The target is ribosome recycling factor from Vibrio, or possibly one domain of it: MSKNKISIPLPSLIHRIGGENAKCAKSIALQHQAELKRIRRSRNWQVTADFENLRAFSAALVEIDHETYQFIIKKIDERVEALRELHLPLSDQLSALILANPNITLNELMEKTNCTLAQARTARFEADVI

The starting design is an antibody Fv, with VH and VL each numbered sequentially along its chain: VH: EVQLLESGGGLVRPGGSLRLSCAASEFISNFLGLVWVRQAPGKGLEWVSAIDSDGGSTYYADSVKSRFTISRDNSKNTLYLQMNSLRAEDTAVYYCARDVSLFTLSLDLWGRGTLVTVSS VL: QSVLTQPPSVSAAPGQKVAVSCSGSSSNIGDGTVSWYQQLPGTAPKLLIYDNSNRPSGIPDRFSGSKSGTSATLGITGLQTGDEADYYCGTHDYSLDTGVFGGGTRLTVL

Predicted complex (target, then binder):
Amino acid sequence: MSKNKISIPLPSLIHRIGGENAKCAKSIALQHQAELKRIRRSRNWQVTADFENLRAFSAALVEIDHETYQFIIKKIDERVEALRELHLPLSDQLSALILANPNITLNELMEKTNCTLAQARTARFEADVI
Amino acid sequence: EVQLLESGGGLVRPGGSLRLSCAASEFISNFLGLVWVRQAPGKGLEWVSAIDSDGGSTYYADSVKSRFTISRDNSKNTLYLQMNSLRAEDTAVYYCARDVSLFTLSLDLWGRGTLVTVSS
Amino acid sequence: QSVLTQPPSVSAAPGQKVAVSCSGSSSNIGDGTVSWYQQLPGTAPKLLIYDNSNRPSGIPDRFSGSKSGTSATLGITGLQTGDEADYYCGTHDYSLDTGVFGGGTRLTVL
Repeated sequence: MSKNKISIPLPSLIHRIGGENAKCAKSIALQHQAELKRIRRSRNWQVTADFENLRAFSAALVEIDHETYQFIIKKIDERVEALRELHLPLSDQLSALILANPNITLNELMEKTNCTLAQARTARFEADVI
Repeated sequence: EVQLLESGGGLVRPGGSLRLSCAASEFISNFLGLVWVRQAPGKGLEWVSAIDSDGGSTYYADSVKSRFTISRDNSKNTLYLQMNSLRAEDTAVYYCARDVSLFTLSLDLWGRGTLVTVSS
Repeated sequence: QSVLTQPPSVSAAPGQKVAVSCSGSSSNIGDGTVSWYQQLPGTAPKLLIYDNSNRPSGIPDRFSGSKSGTSATLGITGLQTGDEADYYCGTHDYSLDTGVFGGGTRLTVL
């Protein structure tokens, strides 16, 4: 995983969870090396941290009050999952798909990963050799 | 992964209407945004409209506001752009794209585009 | 006129390096995060850089991004003829409440 910081937009955070809860979440974020702040002249907030710290912040919110922080938790978890897919090397993506569905076709591999036919064949061959 | 395919483009006269569709090959219900971006022939990219996945918020460029309506049907994995009162300057290839987060403009998945020509 | 300003073109020889600039304002690049797109002739754009400096899987590390103040830069080293394309920066503008793109930069590899 990259050490680069990731920013997660939290549009209209106050309307979704309230001002007191946003202030509390900001405090919790600091404990996890995450910066939760309001975008100047905007109703939008964002939280910025590296990948590991975003996951830790989300997990902490689940422990503290899942219902109250549901909006933040969902935004972080969805962004983290999407970014994991963006960072996963193509060969690992193909291997994971074959492991999860051994009957997956070459066309399905290409459709799901946007890989070439040659790349899909190589992944199938390597999975079968093992 | 999701693949995006636009359709509904074509030739239309000024003042006419078209409805563009963007079909997703599989749907992942989440907070990811969907975006229309257009590109006039020989020109750069222009952001047109966006909709978030929870159905509550829609956004429009000033150049299309009140004439275009973005919508989505999650049961059909489809994004729509209803374009009314079309003008010559709306002539472009229209792309649909997935925004990894609605306010980052991180468009990680693009369709191939569909051409809209507005001409007499 | 684009909200974000990019040079119309840049060029360099194979193996060399270039930088593509993107200039904006506090309401877009300043407050937001910058993404970069490559558009090869006749194709849809492709994401190169997100969140200012991050590369998606499959983008080689000779592509890099950075942001300082209200400006961003795409760096490309080890230029290849296949890098000839149009390059766009993009971000959210919190004043307009829309996405915005630069006007694009045509890279020629000579």

VH CDR-H3 lies against the target's Pro9, Pro11 and a helical surface formed by Arg79, Leu83 and Leu86. VL Tyr50 and CDR-L2 cover the target around Leu86 and His87, and VL Asp51 forms a salt bridge with target Arg79. CDR-L1 and CDR-L3 meet target Ile39. Every structure here, and every gain, loss or lack of change, is estimated by computation rather than measured.

## Variant 1: VH position 102

VH Leu102, in CDR-H3, makes no lasting contact with the target. What does Leu102Ile do?

Prediction: Computed binding goes up sharply, and the substitution is kept. Ile102 rests against target Pro11. CDR-H2 also engages: VH Asp52 forms a salt bridge with target Lys75, while VH Ser53 and Ser57 hydrogen-bond to target Glu78 and Arg16. Isoleucine branches closer to the backbone than leucine, which may settle the loop and shift how the whole Fv sits.

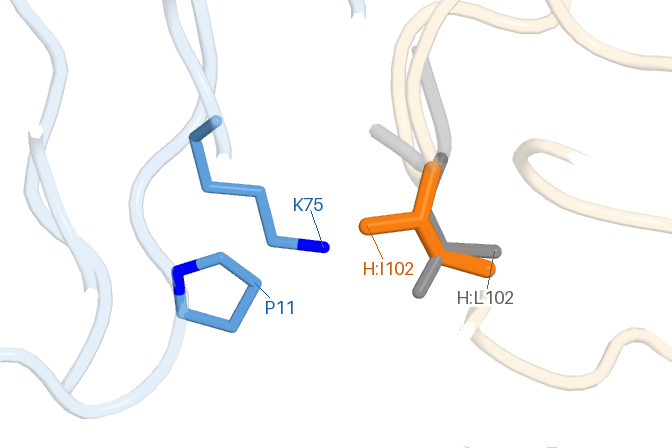
VH Leu102Ile near target Pro11 and Lys75, with the old binder laid onto the new pose, the old side chain gray, the new one orange and target residues blue. In every panel, a dashed line is a polar contact in that particular model; the description keeps to bonds found in a majority of the models.

## Variant 2: Two CDR-H3 side chains

VH Val100 touches target Arg79 and Ala82, and VH Phe103 touches target Pro9, Pro11 and Asn44. How does Val100Leu/Phe103Met compare?

Prediction: It ranks far higher and becomes the best design so far. Leu100 spans target Arg79 and Leu86, and Met103 stays on both prolines. VL Asp51 gains contacts with target Ile6 and Ser7, though the VH Ile102 and Ser57 contacts fade. Leucine's reach and methionine's flexibility may improve the fit, but their contributions cannot be separated.

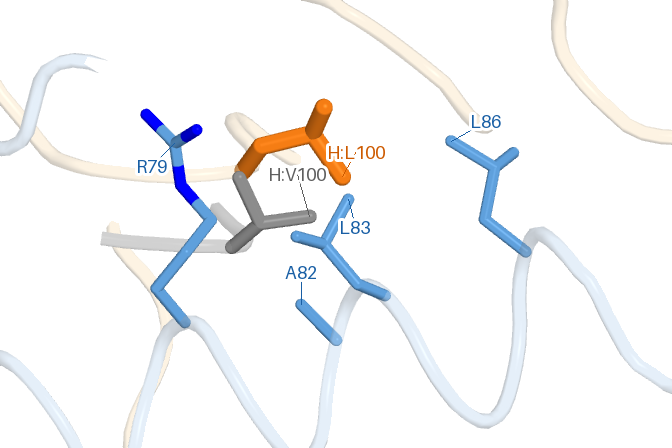
VH Val100Leu beside target Arg79, Ala82, Leu83 and Leu86.

## Variant 3: CDR-H1, CDR-L1 and CDR-L2

VH Leu32 touches target Ala82. VL Ser26 grazes target Arg40, VL Asp31 contacts Ile39 and pairs with Arg40, and VL Pro56 lies against Leu86. What follows from VH Leu32Phe with VL Ser26Glu/Asp31Tyr/Pro56Lys?

Prediction: The set is predicted to be neutral and is not kept. Phe32 adds contact with target Glu85, Glu26 stays clear of the target, and Lys56 still touches Leu86. Tyr31 trades the salt bridge for a backbone hydrogen bond to target Gln46. Gains and losses may cancel.

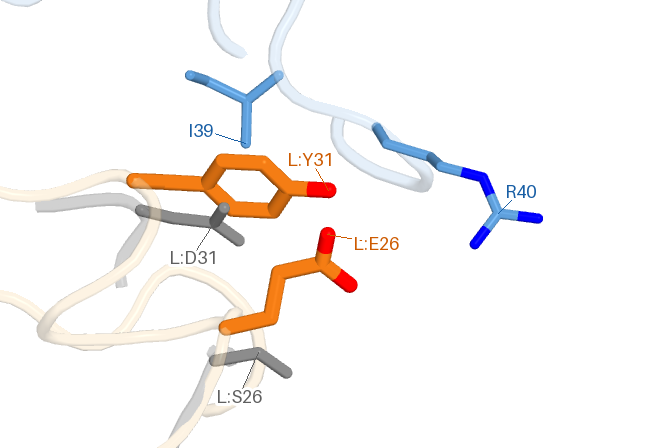
VL Asp31Tyr/Ser26Glu near target Ile39 and Arg40.

## Variant 4: Around VL position 50

VH Asp108 touches target Leu86. VL Tyr50, a framework residue, covers target Leu83, Leu86 and His87, hydrogen-bonding to the last. VL Asp51 contacts target Ile6, Ser7 and Arg79, while VL Ser53 is unengaged. How does VH Asp108Glu with VL Tyr50His/Asp51Asn/Ser53Asp fare?

Prediction: It ranks about level and is set aside. His50 loses target Leu83 but keeps Leu86 and the bond to His87, and Glu108 only brushes Leu86. Asn51 gives up the Arg79 salt bridge but bonds to the target backbone at Lys5 and Ser7, while Asp53 bonds to Asn4. The new hydrogen bonds may offset the losses.

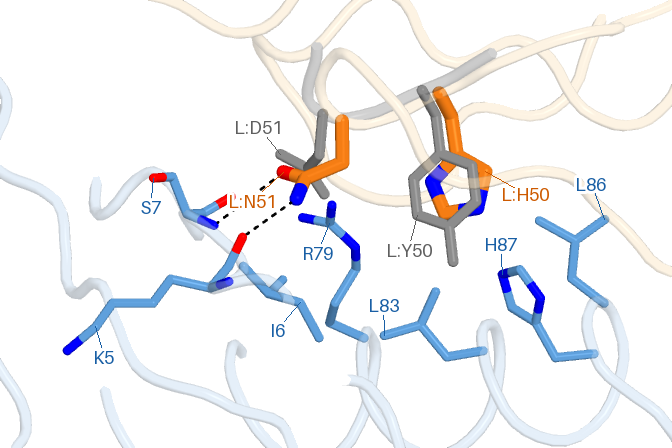
VL Tyr50His/Asp51Asn with target Lys5, Ile6, Ser7, Arg79, Leu83, Leu86 and His87.

## Variant 5: Two VH aspartates

VH Asp52, in CDR-H2, pairs with target Lys75 but also sits near the like-charged Glu78. VH Asp108 touches target Leu86. What is the effect of Asp52Phe/Asp108Gln?

Prediction: The pair is predicted to be strongly deleterious and is dropped. Phe52 finds no stable contact, and VH Phe31 and Ser53 both let go of target Glu78. Gln108 still touches Leu86, so replacing the charged partner of Lys75 with a bulky ring is the likelier cause, though it is not tested alone.

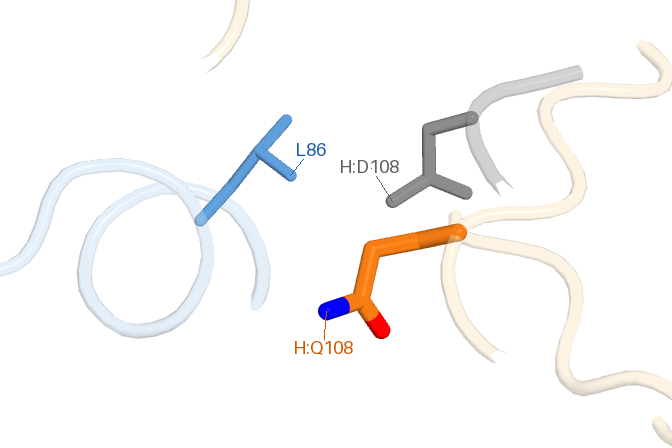
VH Asp108Gln beside target Leu86.

## Variant 6: Across the VH loops

VH Ser29 is unengaged, and VH Ser53 hydrogen-bonds to target Glu78. VH Ile102 brushes target Pro9, Pro11 and Lys75, and VH Met103 lies on both prolines. What happens with Ser29Phe/Ser53Lys/Ile102Pro/Met103Gly?

Prediction: It comes out far behind and is discarded. The model cannot place this binder reliably, so no new contacts can be described. Proline and glycine may reshape CDR-H3 while stripping away nonpolar surface, and Lys53 may be repelled by target Lys74 and Lys75. No single cause can be identified.

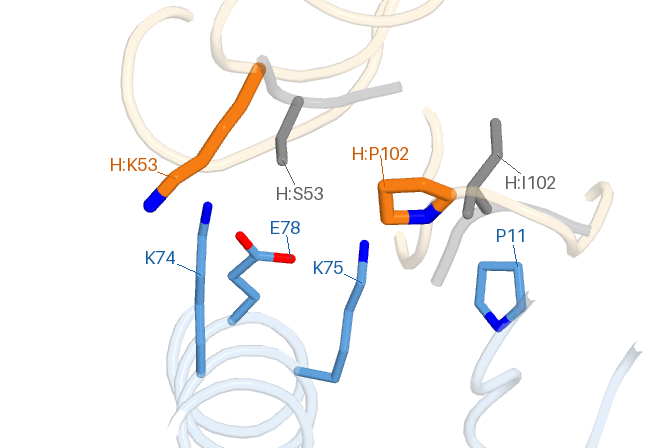
VH Ser53Lys/Ile102Pro with target Pro11, Lys74, Lys75 and Glu78.

## Variant 7: CDR-H1, CDR-H2 and CDR-L1

VH Leu32 touches target Ala82, VH Ser57 and Thr58 have no settled contacts, and VL Thr33 grazes target Ser7. Where does VH Leu32Pro/Ser57Asp/Thr58Ile with VL Thr33Val rank?

Prediction: It ranks higher, and all four substitutions are carried forward. Pro32 meets target Glu78 as well as Ala82. Asp57 touches target Pro11 and forms a salt bridge with Arg16, while contacts at Ile58 and Val33 are unchanged. VH Asp54 now pairs with target Lys74, and VH Ile102 returns to Pro11. Better charge matching and a stiffer CDR-H1 are both plausible reasons.

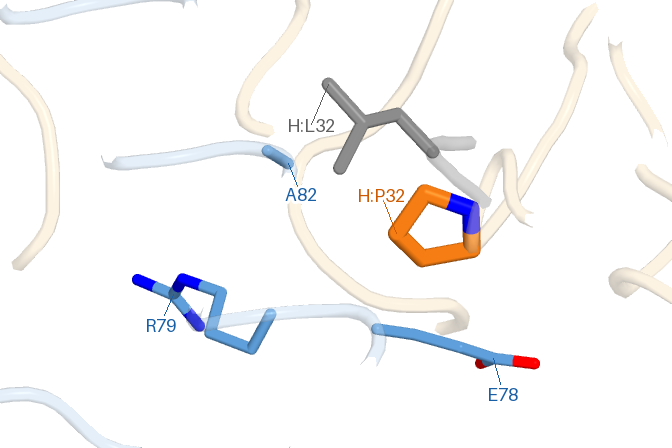
VH Leu32Pro beside target Glu78, Arg79 and Ala82.

## Variant 8: VH position 33

VH Gly33, in CDR-H1, does not engage the target. Does Gly33Ala matter?

Prediction: It is predicted to be tolerated, with no gain, and is not kept. The added methyl group finds no target partner.

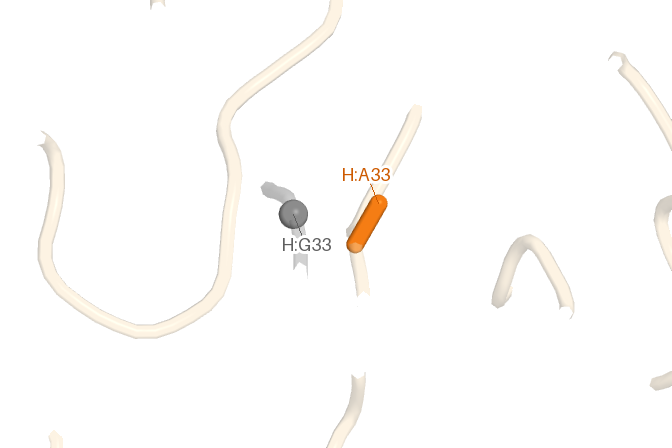
VH Gly33Ala, with no target residue close enough to draw.

## Variant 9: VH positions 34 and 56

VH Leu34 has no regular target contact, and VH Gly56, in CDR-H2, grazes target Arg16. What comes of Leu34Val/Gly56Asp?

Prediction: Computed binding holds steady, and neither is adopted. Val34 remains uninvolved, and Asp56 only brushes Arg16 despite its opposite charge.

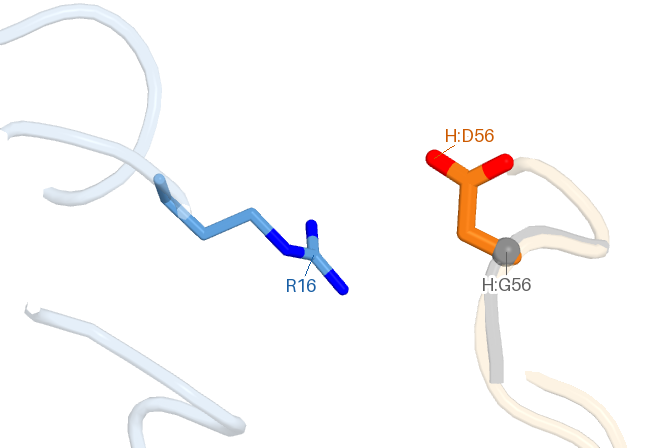
VH Gly56Asp near target Arg16, with the old binder laid onto the new pose.

## Variant 10: VL position 92

VL His92, in CDR-L3, makes no persistent target contact. What does the larger ring of His92Trp change?

Prediction: The variant ranks about the same and is set aside. Trp92 does not engage the target either, so its extra surface apparently goes unused.

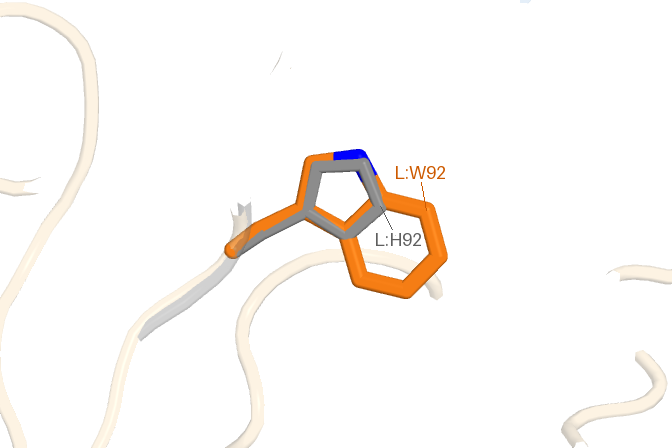
VL His92Trp, with the old binder laid onto the new pose and no target residue close enough to draw.

## Variant 11: VH position 56

VH Gly56 sits at the edge of contact with target Arg16. How does Gly56Asp do alone?

Prediction: It is predicted to be neutral, so glycine stays. This time Asp56 forms a salt bridge with Arg16, and VH Ser53 gains a hydrogen bond to target Lys74. Arg16 already pairs with VH Asp57 in the best design so far, so a second acid may add little.

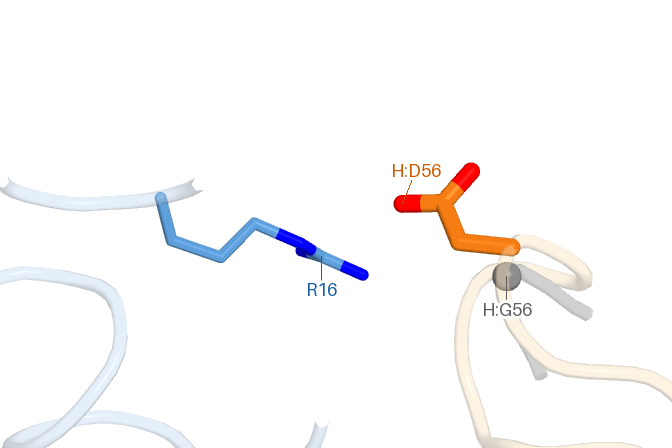
VH Gly56Asp beside target Arg16.

## Variant 12: VH positions 57 and 103

VH Asp57 touches target Pro11 and pairs with Arg16. VH Met103 touches target Pro9, Pro11 and Asn44. How does Asp57Ile/Met103Ile compare?

Prediction: It comes out even and is not retained. Ile57 lies against target Pro11, Arg16 and Phe71, so nonpolar contact may stand in for the salt bridge. Ile103 loses Asn44 but holds both prolines.

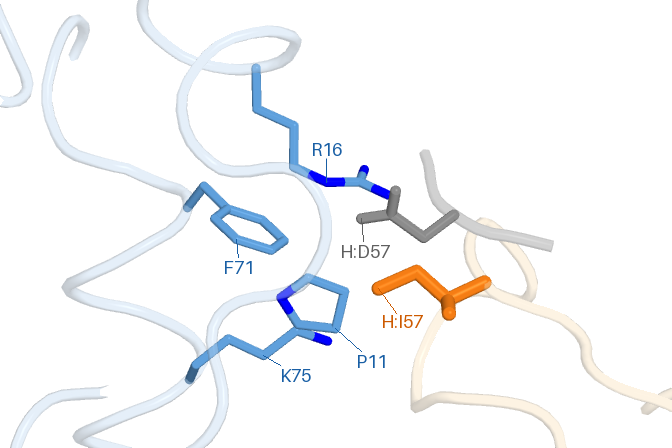
VH Asp57Ile with target Pro11, Arg16, Phe71 and Lys75.

## Variant 13: VH position 56 and VL position 50

VH Gly56 grazes target Arg16, while VL Tyr50 covers target Leu83, Leu86 and His87. What results from VH Gly56Tyr with VL Tyr50Asn?

Prediction: Computed binding goes down, and the variant is dropped. Asn50 only skims the leucines and loses His87. Tyr56 leans on target Arg16, which also draws in VH Asp52 and Asp54, while VH Pro32, Asp54 and Leu100 lose target Ala82, Lys74 and Arg79, respectively. Losing the ring at VL 50 probably costs, but Tyr56 may also pull VH away from the helix.

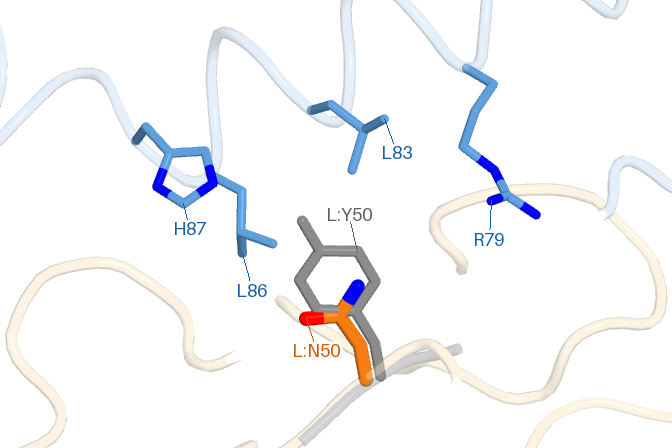
VL Tyr50Asn beside target Arg79, Leu83, Leu86 and His87.

## Variant 14: VH position 106

VH Ser106 lies in CDR-H3 without engaging the target. What does Ser106Gly do?

Prediction: It is predicted to be tolerated but brings no benefit, so serine stays. Gly106 makes no contact either, and any added flexibility seems unimportant.

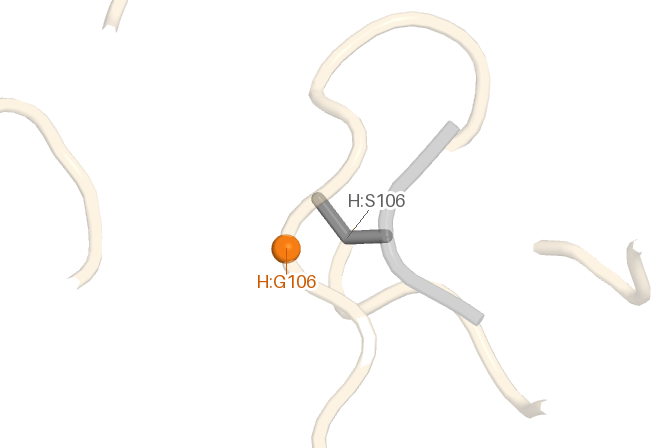
VH Ser106Gly, with no target residue close enough to draw.

## Variant 15: VH position 30

VH Asn30, in CDR-H1, brushes target Glu78. How does a positive charge, Asn30Lys, fare here?

Prediction: Computed binding is essentially unchanged, and the substitution is not kept. Lys30 also only brushes Glu78, probably staying too distant or mobile for a salt bridge.

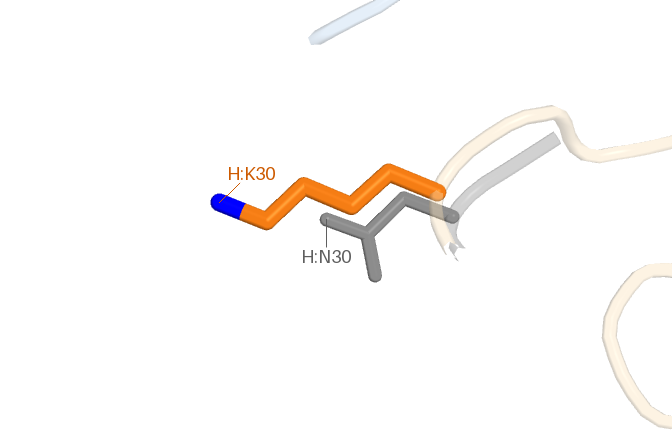
VH Asn30Lys, with no target residue close enough to draw.

## Variant 16: CDR-H2, CDR-L2 and CDR-L3

VH Asp54 pairs with target Lys74. VL Asn54 touches target Asn4 and bonds to the Lys5 backbone, VL Ser57 touches His87 and bonds to Gln93, and VL Asp97 grazes Asn44. What follows from VH Asp54Leu with VL Asn54Ile/Ser57Arg/Asp97Gln?

Prediction: The set ranks about level and is not adopted. Leu54 still touches target Lys74, Ile54 keeps Asn4, Arg57 meets His87 and Pro89, and Gln97 is unengaged. The salt bridge and hydrogen bonds are gone, suggesting that simple surface contact can replace them.

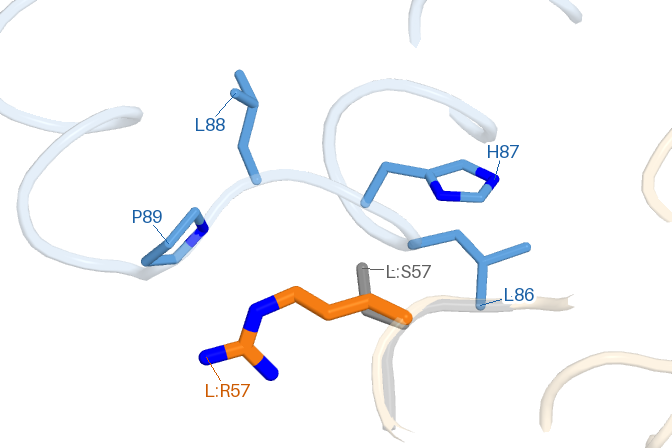
VL Ser57Arg near target Leu86, His87, Leu88 and Pro89, with the old binder laid onto the new pose.

## What this target wants

The best design overall is variant 7, which carries VH Leu32Pro/Ser57Asp/Thr58Ile/Val100Leu/Leu102Ile/Phe103Met and VL Thr33Val: VH: EVQLLESGGGLVRPGGSLRLSCAASEFISNFPGLVWVRQAPGKGLEWVSAIDSDGGDIYYADSVKSRFTISRDNSKNTLYLQMNSLRAEDTAVYYCARDLSIMTLSLDLWGRGTLVTVSS VL: QSVLTQPPSVSAAPGQKVAVSCSGSSSNIGDGVVSWYQQLPGTAPKLLIYDNSNRPSGIPDRFSGSKSGTSATLGITGLQTGDEADYYCGTHDYSLDTGVFGGGTRLTVL

It ranks far higher than the start, and its predicted interface is confident.

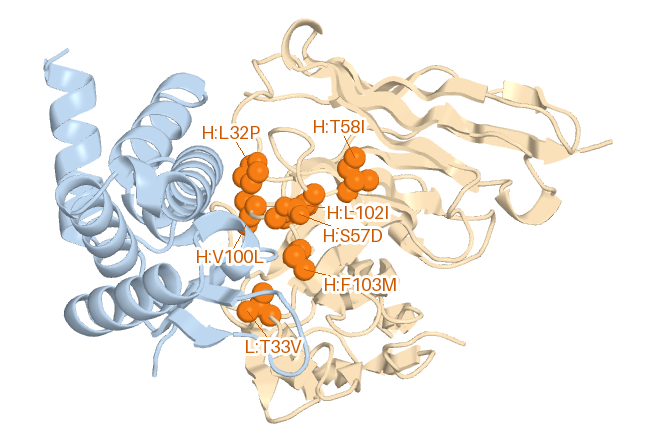
The whole final complex, with the target pale blue, the binder pale orange and side chains that differ from the start as orange spheres.

The predictions favor a nonpolar CDR-H3, with VH Leu100 along target Arg79, Ala82 and Leu86, and VH Ile102 and methionine or isoleucine at VH 103 against the Pro9 and Pro11 patch. Leu102Ile is the only gain traced to a single substitution. They also favor a hydrogen-bonding ring at VL 50, tyrosine or histidine, over target Leu86 and His87.

In CDR-H2, they favor keeping VH Asp52 opposite target Lys75 and VH Ser53 by Glu78. The salt bridges from VH Asp54, VH Asp57 and VL Asp51 look replaceable when other contacts compensate.

The changes to avoid, each seen only in combination, are a bulky ring at VH 52, a small side chain at VL 50 alongside tyrosine at VH 56, and proline and glycine at VH 102 and 103 alongside phenylalanine at VH 29 and lysine at VH 53. Extra bulk or charge at the fringe, as at VL 92 or VH 30, brings no predicted gain.